The target is a bacterial DUF5615 domain-containing protein.

Target sequence: MKFLADMPISPKTVMHLRSLGHDVYRISEKGLYRAKDHDIVEIAVIENRVILTMDLDFAAIIAISHMAIPSTVIFRVMDESYENINALLENILPRVGNDLLNGAIVIIEDDRFRIRKLPI

Starting minibinder sequence: QKKKKKSKKSRSEEEKAMRRAVRKQVYDLAKDAEDSGESVEDFISKSDPGLEELLEKYKGNKKLQKLVFRYYYQAIKLALEIMSGEPVDLSQQ

Predicted structure:
């Protein structure tokens, strides 16, 4: 699967996803750390990437614009370490892969996740 | 839009920080309501105290306070849309 990781996402999470066969880059790797959130959303659409982030900024843009893509995975967890994030992704990605391909917001919390299909 | 006065660039960063704060506050209130077994109506009633906290945070910036009202309602809608999906327990396969 193709991902675009926001700056709060650890480079070690990007390396982990790559080791699992995913096509992933972090915003900083493409010199995009000064890009506006709208530009990042547009790039994710063009490149067919799922956004990985820790806040609601991208989801708000997607919702306000009634977009059917890009899909976004949002981590709202107490432990933001890459070890915990990597474990959550290994558990959850196989369970939500089709929803992420078809357009969804997935919020991952400490003991649960939610899938909201796009557009919203 | 670039190369404008420093105040415009600083305002844009303040507005982004404010939008993020509003979204976080409203989502946290909605999550607390769900965890406590509260109804959507009770969540909306709680949002008034959350709005007052945000208005106090931006006290002294009248422009940002006006934006708080607008983004607050947008944040409520986003939170309700996201939470309309049923949660899935991470302990289940």

All structures and outcomes here were computed, so they describe predicted interfaces rather than measured affinities.

## Mutant 1: K31W + L78E

Lys31, in the binder's first helix, lay against target Glu109 and near the like-charged Arg112. Leu78, in its fourth helix, rested on target Ala59 and Ala60. Predicted binding showed a large loss relative to the parent sequence (the best design so far, initially the starting one). No reliable pose emerged. A charge facing the alanines or a bulky tryptophan could have been responsible.

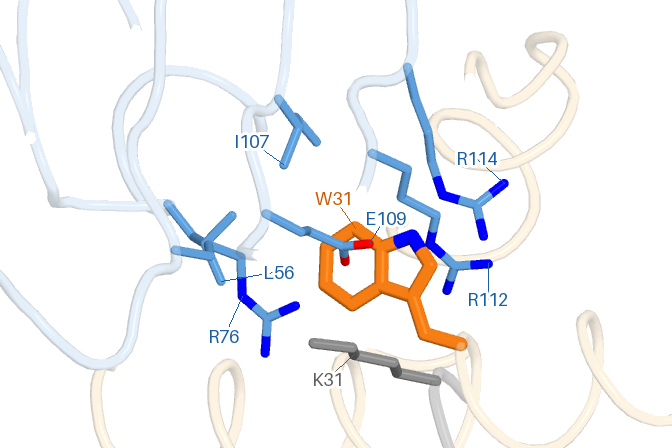
K31W near target Glu109, Arg112 and Arg114, with the old side chain gray, the new one orange and target residues blue. The close-ups each come from a single predicted structure, whose polar contacts are dashed; some don't hold up in repeat predictions, and the text doesn't count them.

## Mutant 2: K16Q + Y27K

In the first helix, Lys16 formed a salt bridge with target Asp37, while Tyr27 packed against target Leu56 and Ile107 and hydrogen-bonded to Glu109. The modelled bond with the target was far weaker than the parent's. The binder could not be placed confidently. Losing the ring from a hydrophobic patch was a plausible cause, though the salt bridge was removed too.

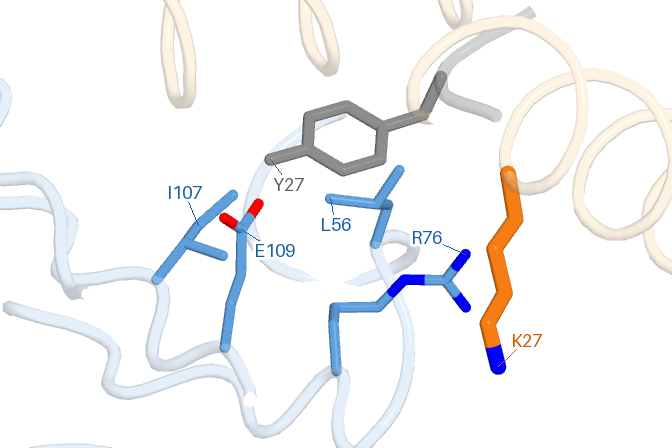
Y27K, laid onto the parent's pose, near target Leu56, Ile107 and Glu109.

## Mutant 3: I82F + M83I

In the fourth helix, Ile82 touched target Ile107, and the backbone of Met83 hydrogen-bonded to target Arg114. Predicted binding strength shrank sharply, leaving no trustworthy pose. Phenylalanine may have been too large, or the branched isoleucine may have disturbed the helix end.

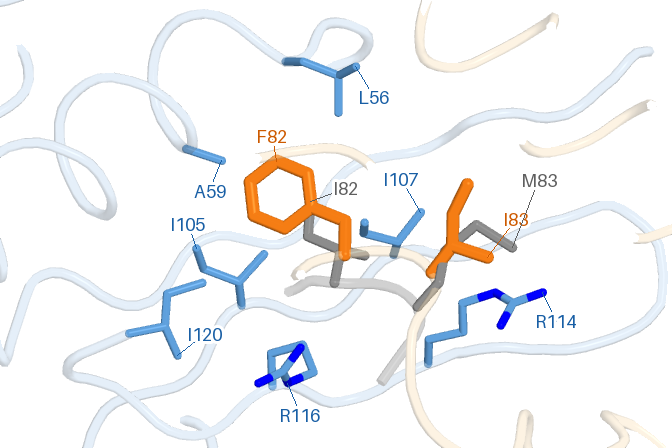
I82F + M83I near target Ile107, Arg114 and Arg116.

## Mutant 4: Y27N + D89R

Tyr27 covered target Leu56 and Ile107, and Asp89, in the binder's strand, made a backbone hydrogen bond with target Arg95. This binder was predicted to grip the target far worse, and its position was uncertain. Asparagine, like lysine earlier, probably could not replace the ring, though adding arginine near a target arginine may also have hurt.

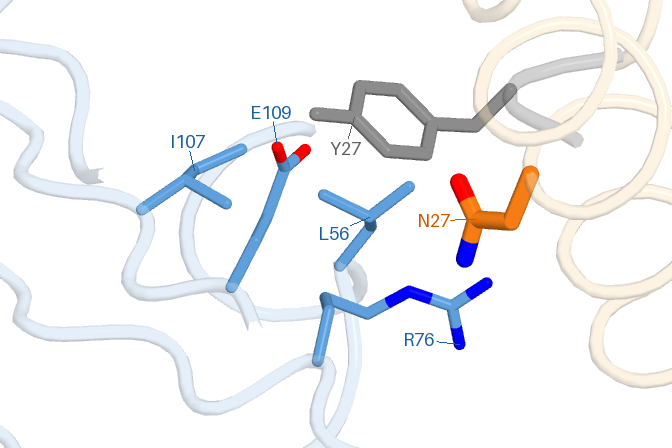
Y27N, laid onto the parent's pose, near target Leu56, Ile107 and Glu109.

## Mutant 5: K31A + I82M

Binder Lys31 leaned on target Glu109, and Ile82 on target Ile107. The computed result was a loss relative to the parent. Ala31 only grazed target Arg112, Met82 reached target Ile105 as well as Ile107, and binder Arg23 left target Ala60. Lost contact with Glu109 may have mattered, or position 82 may have preferred isoleucine's compact shape.

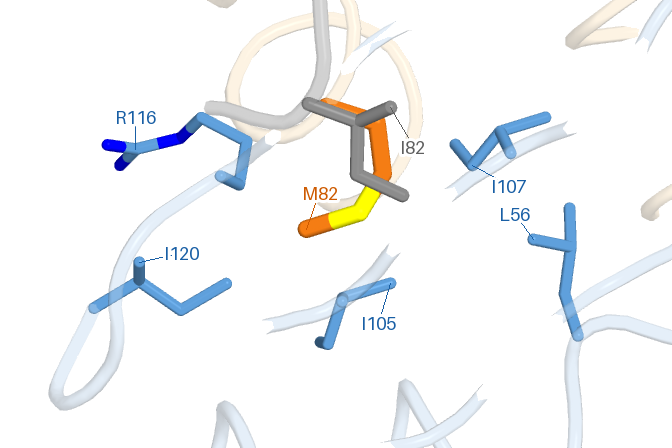
I82M near target Leu56, Ile105 and Ile107.

## Mutant 6: E34Y + E81D

Glu34, in the first helix, paired with target Arg112 and Arg114. Glu81, in the fourth, formed a salt bridge and a backbone hydrogen bond with target Arg116 and touched Ile120. The predicted bond was about as strong as the parent's, and the changes were not kept. Tyr34 lay against Arg114, while Asp81 retained the backbone bond and Ile120 contact. The lost salt bridges therefore seemed dispensable, perhaps offset by the ring's packing.

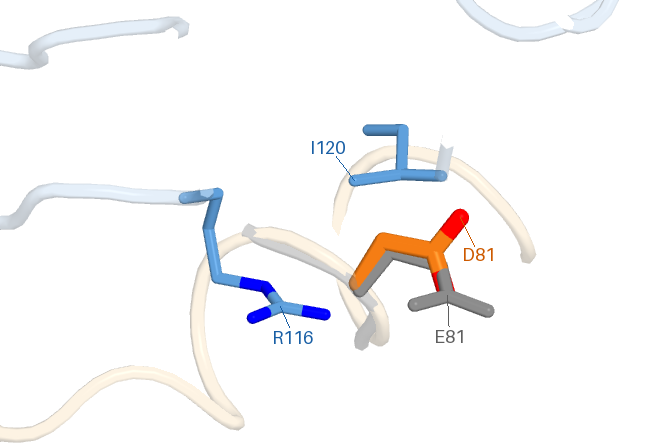
E81D beside target Arg116 and Ile120.

## Mutant 7: D28N + E34T

Asp28, in the first helix, formed a salt bridge with Arg76 in a target loop, and Glu34 paired with target Arg112 and Arg114. Expected binding strength fell steeply, with no dependable pose. Since position 34 had tolerated losing its charge, suspicion fell on Asp28, although threonine also suits helices poorly.

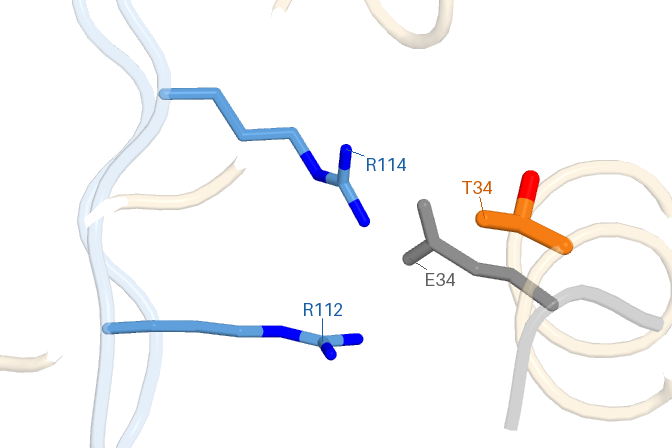
E34T beside target Arg112 and Arg114.

## Mutant 8: D28K + G85D

Asp28 paired with target Arg76, and Gly85, in the loop after the fourth helix, made a backbone hydrogen bond with target Arg114. The modelled grip was far worse, and no convincing pose was found. Lysine facing Arg76 would turn attraction into repulsion, but a contribution from Asp85 could not be excluded.

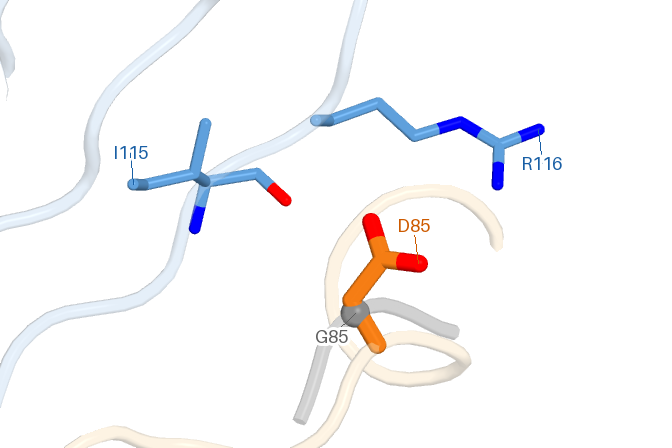
G85D beside target Ile115 and Arg116.

## Mutant 9: K77Q + G85Y

Lys77, in the fourth helix, only brushed target His66, while the Gly85 backbone bonded to target Arg114. Predicted binding was roughly at parity with the parent, which was retained. Gln77 made no lasting contact, and Tyr85 lay against target Arg116. Binder Met83 and Ser84 lost hydrogen bonds, while Tyr27 and Ile82 gained contacts with Arg114 and Arg19 paired with target Asp57. These shifts may have balanced, and glycine was apparently not essential.

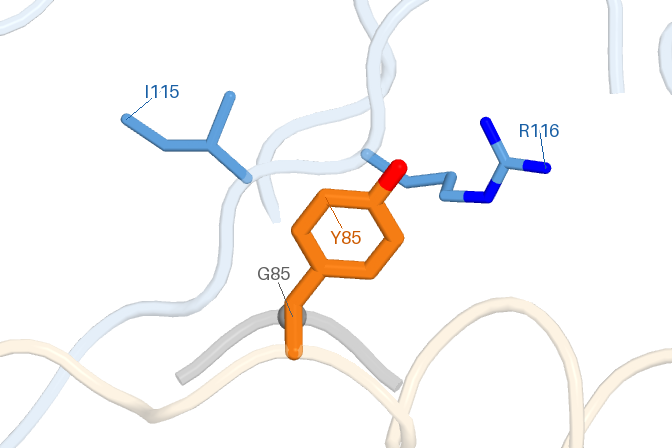
G85Y beside target Ile115 and Arg116.

## Mutant 10: R23I + S84T

Arg23, in the first helix, packed against target Leu56 and Ala60 and paired with Asp57. Ser84, ending the fourth helix, hydrogen-bonded to target Arg116. The computed bond was weaker than the parent's. Thr84 kept its hydrogen bond, but Ile23 reached only Leu56. Arginine's combination of a long stem and charged tip was probably missed, even though binder Arg19 gained salt bridges to target Asp37 and Asp57.

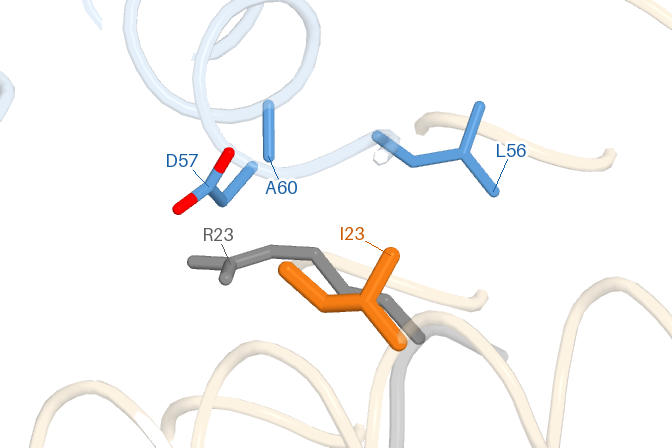
R23I beside target Leu56, Asp57 and Ala60.

## Mutant 11: R70K + P87S

Arg70, in the fourth helix, had no stable target contact, and Pro87, in the binder's strand, rested on target Arg114. Predicted binding strength grew, and this mutant became the parent sequence.

Lys70 stayed off the target and Ser87 hardly touched it, but binder Glu86 gained backbone pairing with target Ile115. Binder Tyr27 hydrogen-bonded to Arg114 and Met83 packed against it, while positions 83 to 85 lost their hydrogen bonds. Proline constrains the backbone, so removing it may have let the strands pair more fully, although neither change was tested alone.

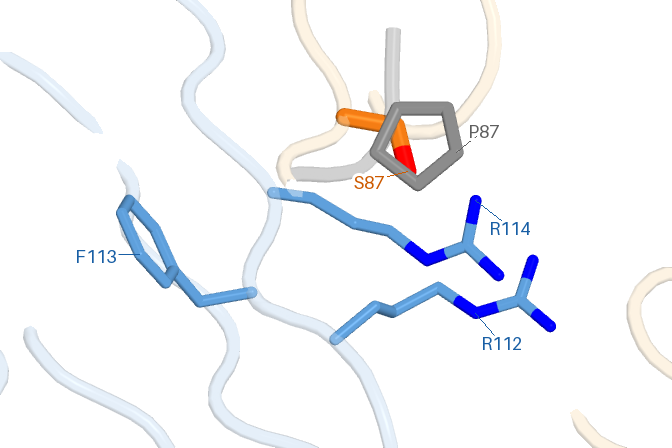
P87S beside target Arg112, Phe113 and Arg114.

## Mutant 12: K24S + S91N

Lys24, in the first helix, sat close to the like-charged target Arg76. Ser91, in the binder's tail, grazed target Asp111. This binder was predicted to grip better and became the parent sequence, carrying R70K + P87S with it. Ser24 hydrogen-bonded to Arg76, while Asn91 remained peripheral. Trading repulsion for a hydrogen bond was the likelier explanation.

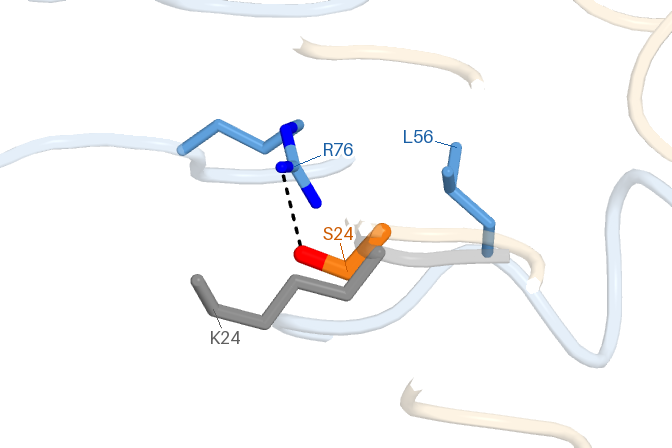
K24S beside target Leu56 and Arg76.

## Mutant 13: K31Y + V88L

In this parent, Lys31 formed a salt bridge with target Glu109. Val88, in the binder's strand, packed against target Phe113 and paired with its backbone. Modelled binding showed a loss relative to the parent. Tyr31 touched Glu109 without the salt bridge, and Leu88 kept valine's contacts, but binder Gln74 and Glu86 lost packing on target Ile64 and Ile115, respectively. The missing charge or leucine's weaker preference for strands could have contributed.

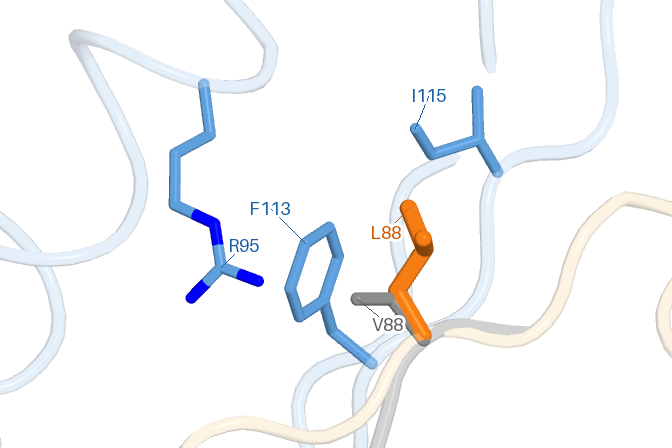
V88L near target Arg95, Phe113 and Ile115.

## Mutant 14: S24Q + E34W

Binder Ser24 hydrogen-bonded to target Arg76, and Glu34 paired with target Arg112 and Arg114. The predicted bond was weaker than the parent's. Gln24 touched Arg76 without a hydrogen bond, Trp34 scarcely reached Arg114, and binder Lys31 lost its salt bridge and sat near the like-charged Arg114. Position 24 may have needed a short polar residue, and tryptophan lacked the packing tyrosine had offered at 34.

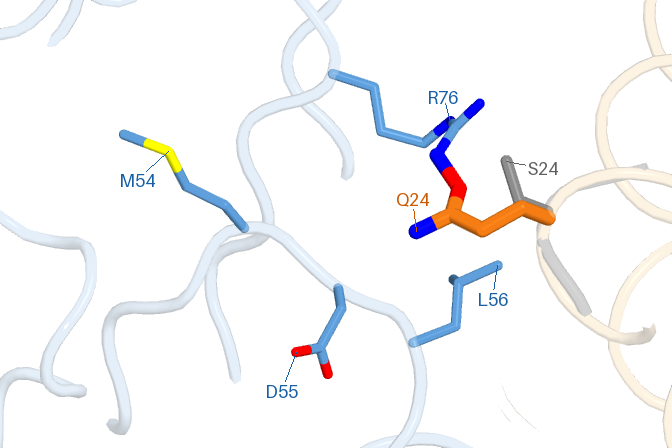
S24Q near target Asp55, Leu56 and Arg76.

## Mutant 15: K31S + E81L

Binder Lys31 paired with target Glu109, and Glu81 with target Arg116. Computed binding strength shrank. Ser31 hydrogen-bonded to target Arg112 and Arg114 instead, while Leu81 kept the backbone bond and Ile120 contact without the salt bridge. Asp81 had also lacked that bridge with no net cost, so the loss of Lys31, or of negative charge near Arg116, seemed more likely to matter.

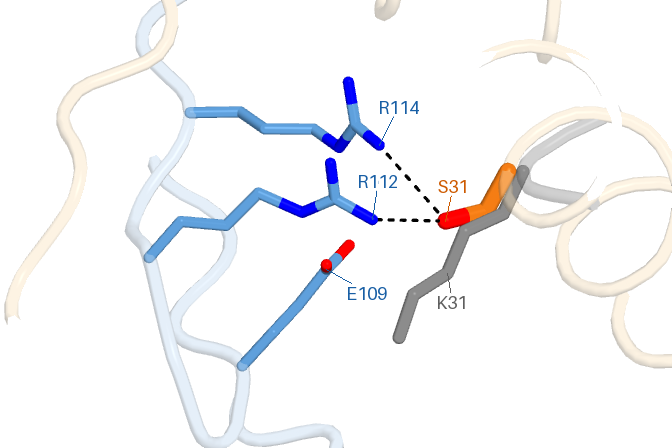
K31S near target Glu109, Arg112 and Arg114.

## Mutant 16: E34D + D89S

Binder Glu34 paired with target Arg112 and Arg114, while Asp89 now only brushed target Asp111 and Arg112. The predicted grip was about the same, and the parent was retained. Asp34 preserved the salt bridges and Ser89 stayed marginal, probably explaining the tolerance. Binder Lys31 lost its bridge to target Glu109, so that bridge alone did not appear decisive.

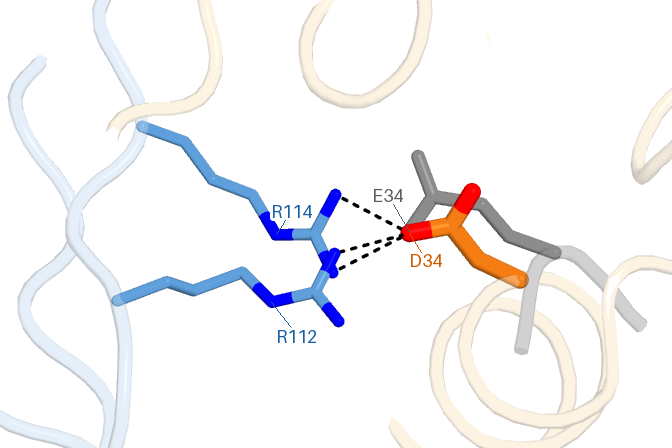
E34D beside target Arg112 and Arg114.

## The final design

The best design was mutant 12, carrying K24S + R70K + P87S + S91N. It had a confidently modelled interface and was predicted to bind far better than the starting design.

Final sequence: QKKKKKSKKSRSEEEKAMRRAVRSQVYDLAKDAEDSGESVEDFISKSDPGLEELLEKYKGNKKLQKLVFKYYYQAIKLALEIMSGESVDLNQQ

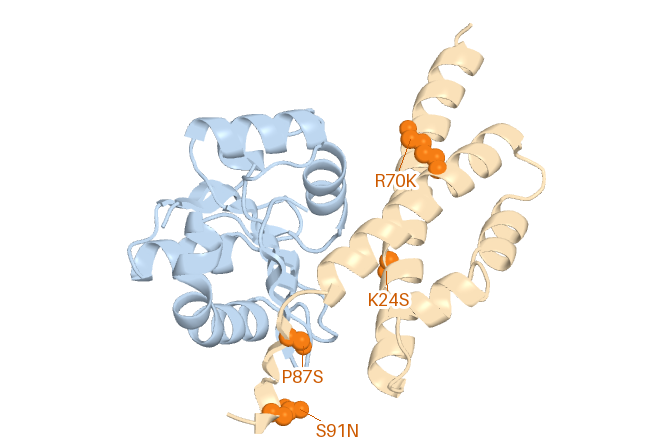
The final complex, with the target pale blue, the binder pale orange and side chains that differ from the start as orange spheres.

## What the target wanted

Because changes came in pairs, preferences at single positions remained inferences. The predictions favored a hydrophobic center, with binder Tyr27 over target Leu56 and Ile107, Ile82 on Ile107, and Leu78 on Ala59 and Ala60. Around it they favored complementary polar groups: binder Arg20 and Arg23 toward target Asp55 and Asp57, a small polar residue at 24 and an acid at 28 toward Arg76, and Lys31 beside Glu109. Binder Glu34 and Asp35 faced target Arg112, though position 34 also accepted aspartate or tyrosine.

They also favored a proline-free binder strand, with the backbones of Glu86, Val88 and Leu90 pairing with target Ile115, Phe113 and Asp111, and the valine and leucine packing on Phe113. They disfavored positive charge facing Arg76, charged or small polar replacements in the hydrophobic center, and mutants that replaced Arg23, Lys31 or Ile82.